# Fitting a helical minibinder to a greasy, acid-edged surface

The site on this small metal-binding protein from Zetaproteobacteria poses a mixed chemical problem. Its helices expose aromatic and aliphatic side chains among many glutamates. A partner has to cover the greasy groups while leaving the carboxylates access to water or to polar partners. Our minibinder approaches this surface with two helices.

Target sequence: MKKILFLFSLLAFSLPAHAGLTSVEDRAQEVRAQVEGNNNYHAELARQFATIAVTEKGEHDTQTAQEFIKMAEEHAAQAGGAQ

Starting binder: MKRKERKLLIKEFQKVKQAAKKRAKKKGGGKKSIRIKRLIATLQAIIKKFKKELLEEELEEELNQ

The two are predicted to dock like this:
Amino acid sequence: MKKILFLFSLLAFSLPAHAGLTSVEDRAQEVRAQVEGNNNYHAELARQFATIAVTEKGEHDTQTAQEFIKMAEEHAAQAGGAQ
Amino acid sequence: MKRKERKLLIKEFQKVKQAAKKRAKKKGGGKKSIRIKRLIATLQAIIKKFKKELLEEELEEELNQ
């Protein structure tokens, strides 16, 4: 039963409270989930930009982190062809 | 990833690197200049990685003819 409770806790955390959460790390996680298994041009850009964004936030360059996570999200949306 | 897509990916990162270089010229010295130089180095490493993958893909195709 403890494994099941742990999985429910992960699901609760993997459901972003809303798209309004602004953490770069949370947005990067969402980008990676959105493009998981996708190897096209947009998916690769999304993954690389998300990684750069988290790195830049860790180095306290919040402005640069926000720019890269925005680009990551834009490419993640295009990766599936859903727009 | 197709060869054409990898070339486009490299070009896109080159554009991002050039934008970072332009920003670095405006900043001059200081802590933000150091961070931007580090970002440029990261972008160059990514470009080098994808260029290496492109070359390996082209060589593999040549050998498999």
């Amino acid at each position: 039963m403890k494994k099941i409770l742990f999985l429910f806790s992960l699901l609760a955390f993997s459901l972003p409270a809303h798209a309004g959460l602004t953490s770069v790390e949370d947005r990067a996680q969402e980008v990676r989930a959105q493009v998981e298994g996708n190897n096209n041009y947009h998916a690769e850009l999304a993954r690389q930009f998300a990684t750069i964004a988290v790195t830049e936030k860790g180095e306290h360059d919040t402005q640069t982190a926000q720019e890269f996570i925005k680009m990551a999200e834009e490419h993640a949306a295009q990766a599936g062809g859903a727009q | 990833m197709k060869r054409k897509e990898r070339k486009l990916l490299i070009k896109e990162f080159q554009k991002v690197k050039q934008a970072a270089k332009k920003r670095a010229k405006k900043k001059g010295g200081g802590k933000k200049s150091i961070r931007i130089k580090r970002l440029i180095a990261t972008l160059q490493a990514i470009i080098k990685k994808f260029k290496k993958e492109l070359l390996e893909e082209e060589l593999e195709e040549e050998l498999n003819q």

All structures and binding effects here are computed predictions, and none has been measured. Mutations always refer to the binder, and each mutant is built on and compared with the baseline, the best design so far.

## 1. L8→Y + F13→L + R23→Y + K49→R

With L8→Y + F13→L + R23→Y + K49→R, predicted binding goes down sharply. In the starting binder, L8 rests on target Y41, F13 covers target L45, Q48 and F49, and R23 pairs with target E67. Binder K49 only grazes target Q48. Tyrosine cannot preserve the salt bridge, a plausible cost, but the mutant has no reliable pose in which to check this.

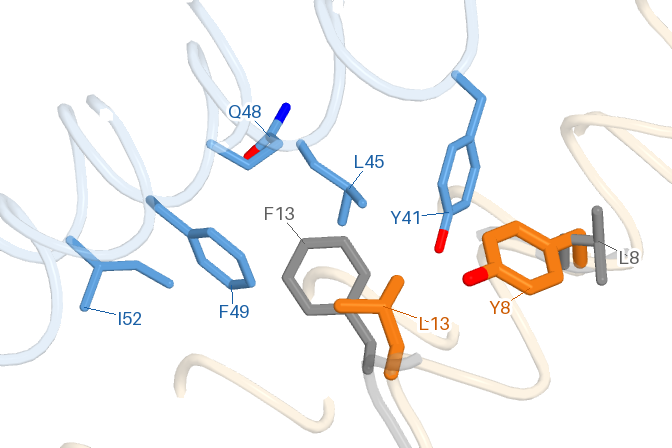
F13→L and L8→Y overlaid on the baseline pose near target Y41, L45 and F49, with old side chains gray, new ones orange and target residues blue. Each close-up shows one of several predicted models, with close polar atoms joined by dashes; some don't hold up in repeat predictions, and the text doesn't count them.

## 2. E5→D + L8→K + F13→L + F50→D

Swapping in E5→D + L8→K + F13→L + F50→D is predicted to give a stronger binder. Its D5 and K8 still touch target Y41, while the smaller L13 keeps only target L45. Binder D50 hydrogen-bonds to target Q48, where the old ring lay against target E44, and a polar group may suit that edge better. Although binder R35 loses its hydrogen bond to the backbone of target E59, all four mutations enter the baseline.

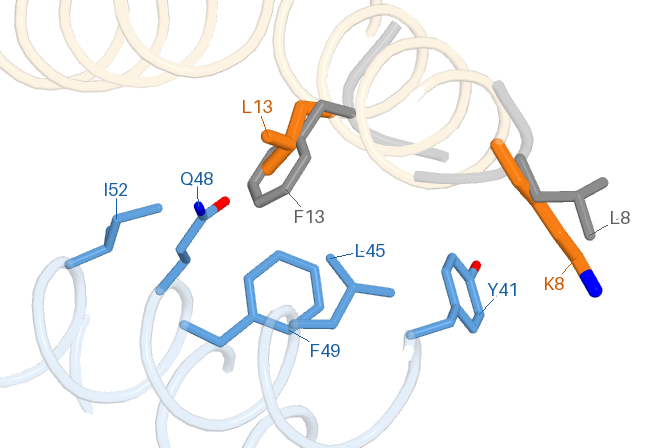
F13→L and L8→K beside target Y41, L45, Q48 and F49.

## 3. L13→M + R23→K + K32→E + L39→F

Adding L13→M + R23→K + K32→E + L39→F should make binding weaker in the model. Binder position 13 shifts from target L45 to F49, binder F39 gains target I52, and position 32 stays out of contact. The extra packing may be outweighed by electrostatics: binder K23 loses the salt bridge to target E67, and binder D50 approaches the like-charged target E44.

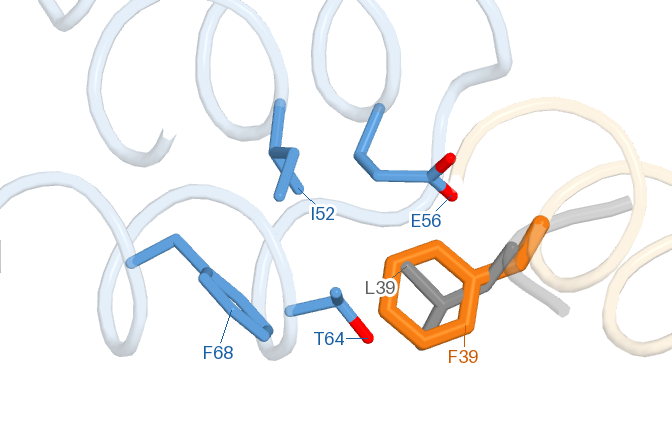
L39→F among target I52, E56, T64 and F68.

## 4. K32→Q + L39→F + D50→F

With K32→Q + L39→F + D50→F, computed binding falls steeply, and no dependable complex emerges. Binder L39 normally fits against target E56, T64 and F68, where a ring may be too bulky. D50→F also removes the hydrogen bond to target Q48, so either change could contribute.

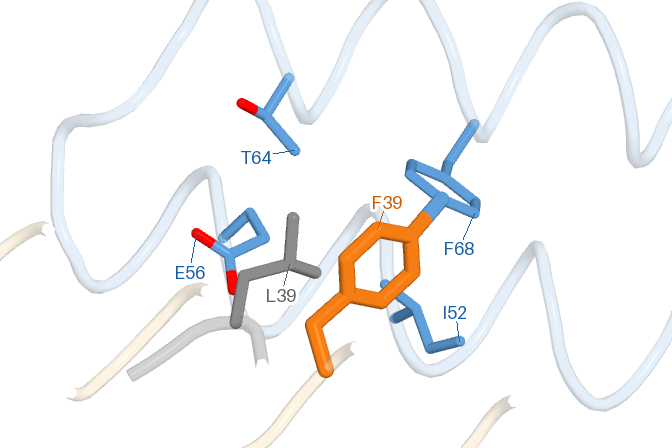
L39→F with target I52, E56, T64 and F68 around it.

## 5. R6→Y + E12→D + V16→R + D50→E

Introducing R6→Y + E12→D + V16→R + D50→E is expected to leave a far weaker binder. In the baseline, E12 lies on target L45 and V16 meets target F49 and F68. Forcing a long, charged arginine into valine's space is a likely problem, though the mutant's placement is too uncertain to tell.

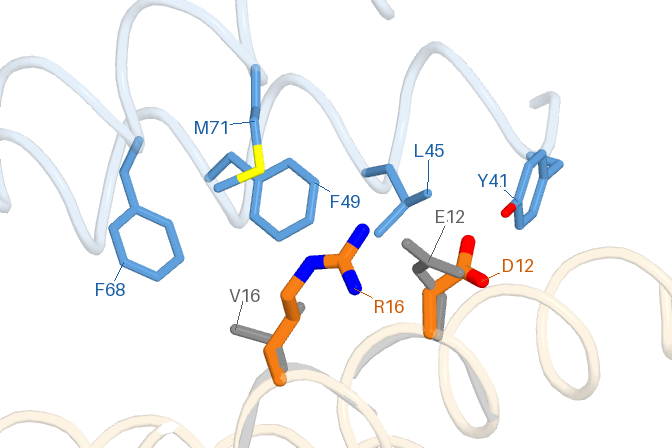
V16→R and E12→D overlaid on the baseline pose near target L45, F49 and F68.

## 6. E12→I + A24→L + T42→R

Adding E12→I + A24→L + T42→R should make little difference to predicted binding. Binder I12 keeps target L45 and adds Y41, while binder L24 has no lasting contact. Binder T42 only brushes target I52, but its arginine replacement reaches target T55 and forms salt bridges with E56 and E59. The cost of stripping water from these charges may cancel their benefit, and binder L9 also loses target Y41. The baseline stays.

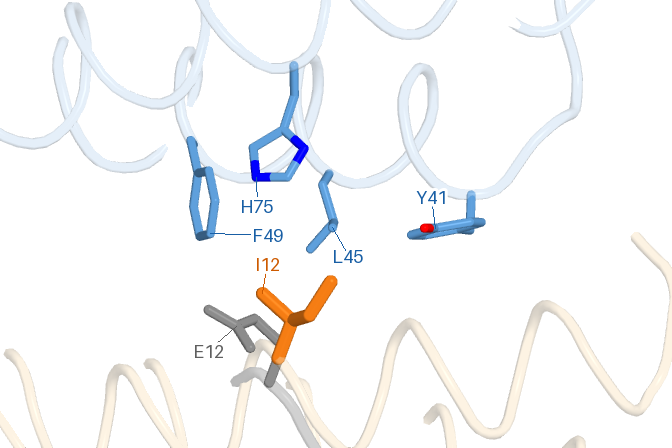
E12→I near target Y41, L45, F49 and H75.

## 7. D5→T + L13→N + L39→T + I46→N

Modelled binding drops heavily with D5→T + L13→N + L39→T + I46→N, and no clear pose remains. Binder L13, L39 and I46 cover target L45, F68 and I52, respectively. Small polar replacements probably shield these greasy groups poorly and find few hydrogen-bond partners among them.

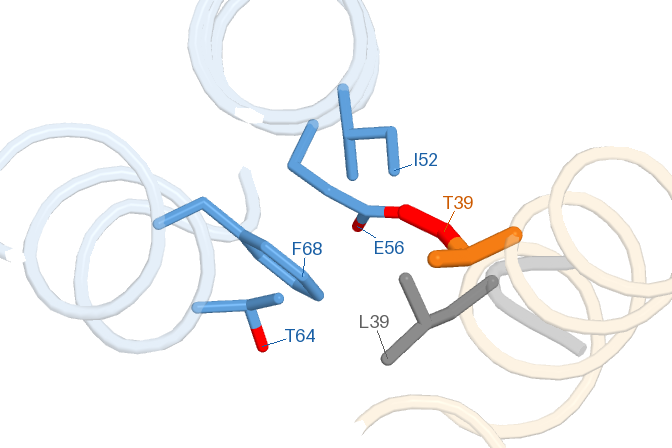
L39→T beside target I52, E56, T64 and F68.

## 8. L13→M + R23→K + R35→Y + R38→Y

Swapping in L13→M + R23→K + R35→Y + R38→Y is predicted to leave a much weaker binder with no settled position. The baseline's R23 and R38 pair with target E67 and E59, and its R35 lies against target D61. The tyrosines remove positive charge facing an acidic patch, which may explain the loss.

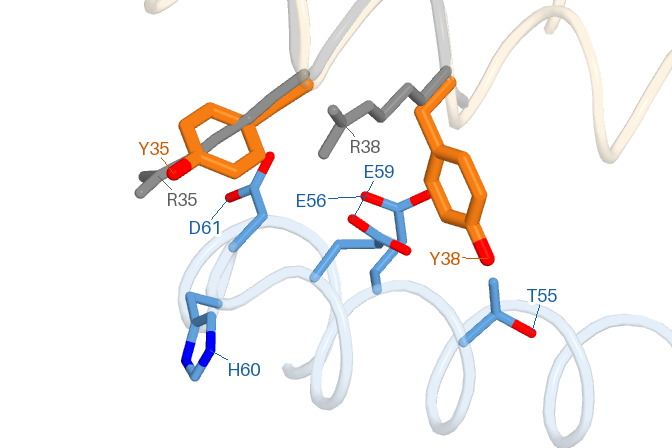
R35→Y and R38→Y overlaid on the baseline pose near target E56, E59, H60 and D61.

## 9. I34→F + I46→V + E57→A

Adding I34→F + I46→V + E57→A should make binding tighter, the model predicts. Binder positions 34 and 57 have no persistent target contact before or after, and the shorter V46 keeps target Q48 but releases I52.

Elsewhere, binder R38 gains a salt bridge to target E56, while binder D50 moves near target E44, a potential repulsion. A small repositioning, or less negative charge on the binder, may help, but no single mutation can be credited. All three join the baseline.

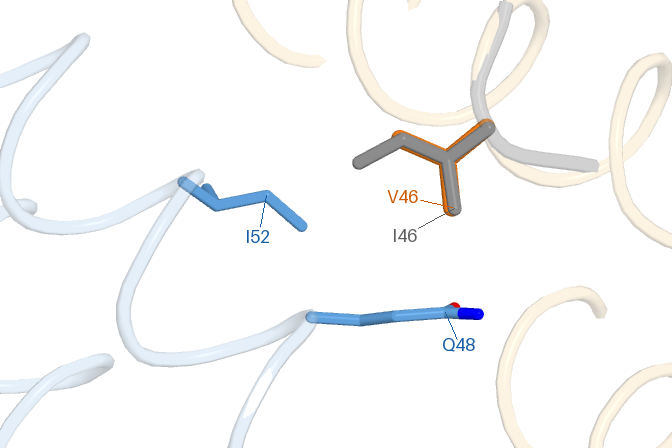
I46→V next to target Q48 and I52.

## 10. L9→V + T42→R + K51→Q

With L9→V + T42→R + K51→Q, predicted binding goes far down. Binder L9 spans target Y41, E44, L45 and Q48, whereas V9 holds none of them. The binder adopts a different pose, with its R42 against target E44 and its position 51 still out of contact. Leucine's reach may help hold the original alignment.

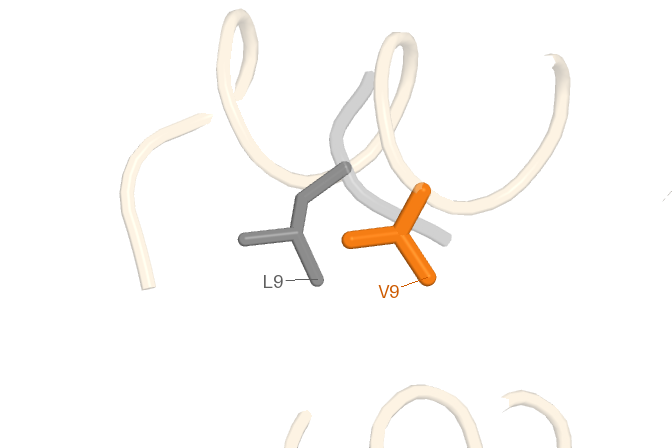
L9→V with the old binder overlaid on the new pose, where no target residue is close enough to draw.

## 11. K8→L + L9→V + L13→A + T42→R

Swapping in K8→L + L9→V + L13→A + T42→R is expected to leave an about equally good binder. Here V9 retains target Y41, E44 and L45, binder L8 stays on target Y41, and binder A13 just grazes target L45. New salt bridges join binder R42 to target E56 and binder R6 to target E44, while binder V16 reaches target M71. These gains may offset the smaller side chains. The baseline is unchanged.

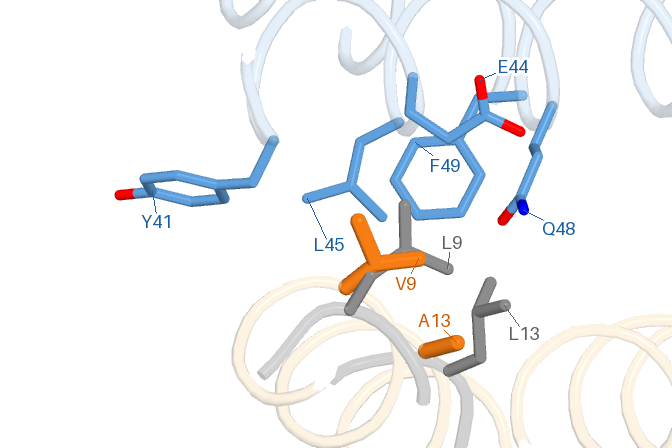
L9→V and L13→A facing target Y41, E44, L45, Q48 and F49.

## 12. E12→I + R23→K + T42→R

Adding E12→I + R23→K + T42→R should make computed binding far weaker, with no trustworthy pose. The changes at binder positions 12 and 42 are tolerated in mutant 6, so suspicion falls on R23→K, although the backgrounds differ. Lysine keeps the charge but lacks arginine's reach and forked hydrogen bonding, which may matter for pairing with target E67.

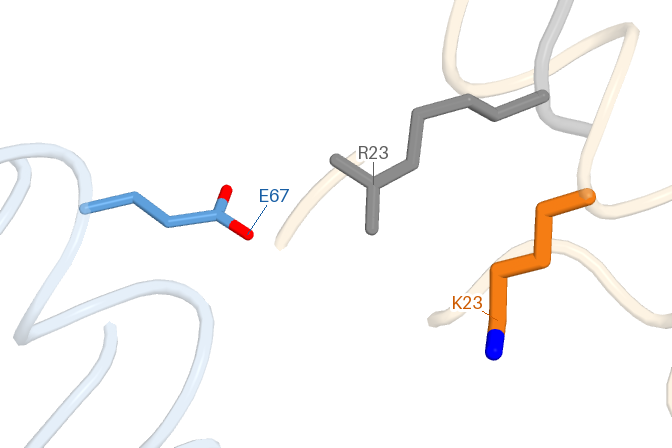
R23→K overlaid on the baseline pose beside target E67.

## 13. L13→E + V16→S + R35→Y + L39→I

Expected binding falls greatly with L13→E + V16→S + R35→Y + L39→I, and the binder cannot be placed reliably. Glutamate and serine probably match target L45, F49 and F68 poorly. The baseline's R35 hydrogen-bonds to the backbone of target H60, a link tyrosine may lose, and isoleucine changes the shape offered to target F68.

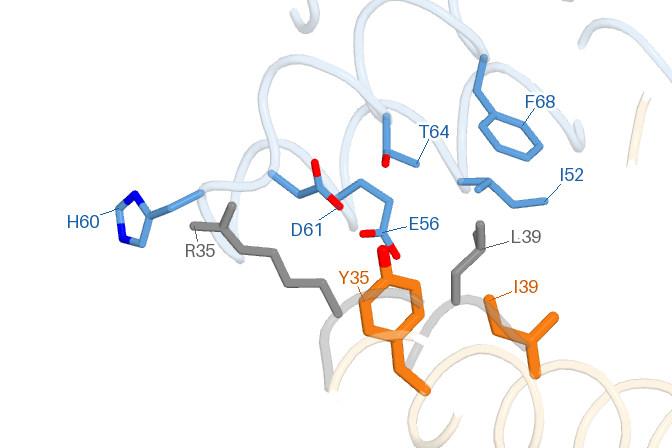
L39→I and R35→Y overlaid on the baseline pose near target H60, D61, T64 and F68.

## 14. L9→V + T42→R + E62→A

Introducing L9→V + T42→R + E62→A is predicted to give a far weaker binder without a defined pose. Binder E62 makes no regular contact, so reduced packing around target Y41 and L45 is a plausible cause. Yet mutant 11 tolerates L9→V + T42→R, which suggests that the pair's effect depends on the accompanying mutations.

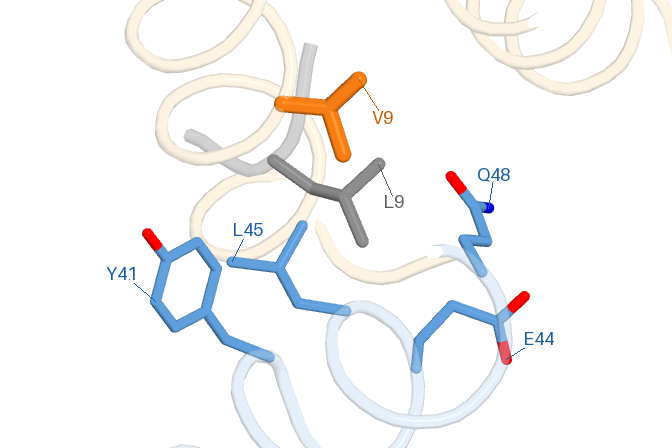
L9→V overlaid on the baseline pose near target Y41, E44, L45 and Q48.

## 15. M1→L + D5→N + L9→M + D50→K

Adding M1→L + D5→N + L9→M + D50→K should make modelled binding much weaker. Together, the original residues cover target Y41, E44, L45 and Q48. Lysine at binder position 50 could relieve repulsion from target E44, but might disturb the hydrogen bond to target Q48. Without a credible pose, the contacts cannot explain the result.

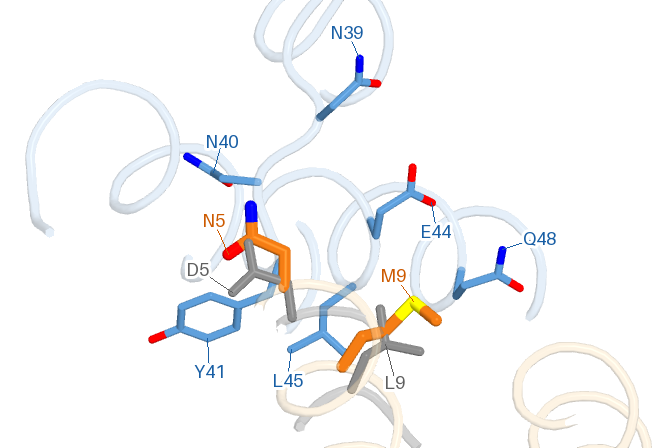
L9→M and D5→N near target N40, Y41, E44 and L45.

## 16. D5→Y + R35→P + R38→V + L39→K

With D5→Y + R35→P + R38→V + L39→K, predicted binding plunges and no convincing complex forms. Several causes are plausible. Proline can distort the binder's second helix, valine cannot form the salt bridge to target E56, and lysine brings a charge to where leucine meets target F68.

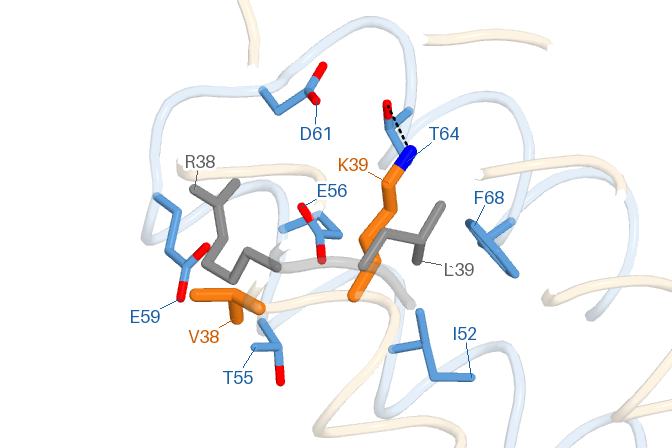
L39→K and R38→V near target E56, E59, T64 and F68.

## 17. D5→E + K8→L + K32→E + D50→F

Swapping in D5→E + K8→L + K32→E + D50→F is expected to leave a much weaker binder. Its L8 keeps target Y41, but its E5 only skims that ring. Binder F50 lies against target E44 and Q48 without the hydrogen bond. Farther away, binder R35 loses its bond to target H60 and binder L39 leaves target E56, suggesting a shifted second helix. Binder E32 stays out of contact, though its charge may be unwelcome near an acidic target.

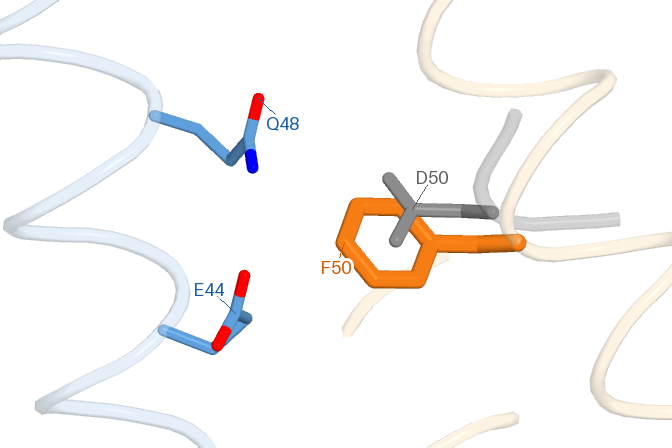
D50→F beside target E44 and Q48.

## 18. M1→L + D5→R + K8→L

Adding M1→L + D5→R + K8→L should make predicted binding far weaker, leaving the pose unresolved. The baseline's M1 touches target E44, and its D5 and K8 meet target Y41. Mutant 11 tolerates K8→L, which points tentatively to the other two changes, but the contacts offer no clear explanation.

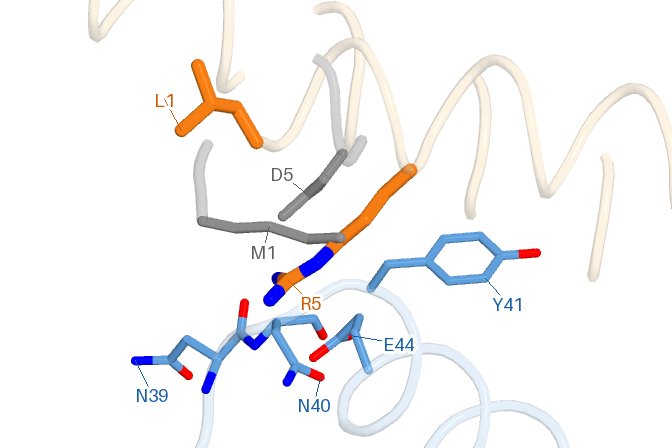
D5→R and M1→L overlaid on the baseline pose near target N39, N40, Y41 and E44.

## What this target wants from a binder

The best design is mutant 9, which carries E5→D + L8→K + F13→L + I34→F + I46→V + F50→D + E57→A. It is predicted to bind far better than the starting binder, with a confidently modelled interface.

Final binder: MKRKDRKKLIKELQKVKQAAKKRAKKKGGGKKSFRIKRLIATLQAVIKKDKKELLEAELEEELNQ

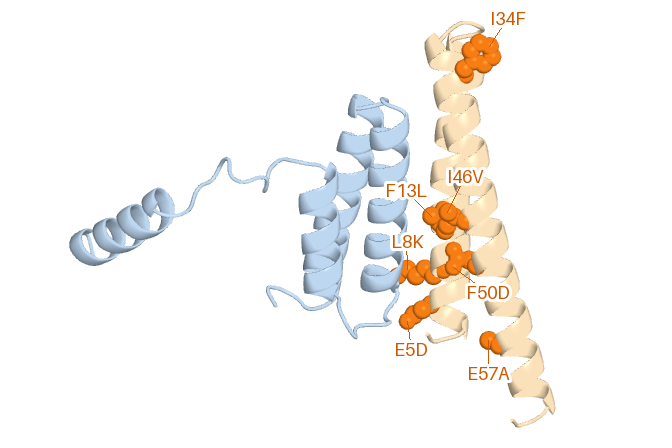
The whole final complex, with the target pale blue, the binder pale orange and side chains that differ from the start as orange spheres.

Because the mutations come in groups, preferences at single positions are inferences. The predictions favor a modestly sized aliphatic core: binder L9 on target Y41 and L45, binder L13 on target L45, binder V16 on target F49 and F68, and binder L39 on target T64 and F68. Positions 9 and 13 can shrink in one combination, whereas every mutant replacing binder V16 or L39 fares worse.

Around that core, the predictions favor arginines facing acids: binder R23 at target E67, binder R35 at target H60 and D61, and binder R38 at target E56 and E59. At the other end, they favor binder D5 and K8 beside target Y41, and binder V46 and a hydrogen-bonding D50 at target Q48.

They argue against polar or charged groups in the core, replacing those arginines (even with lysine at position 23), and returning a ring to position 50. Extra salt bridges, such as those from binder R42, come with no predicted gain in the combinations tried.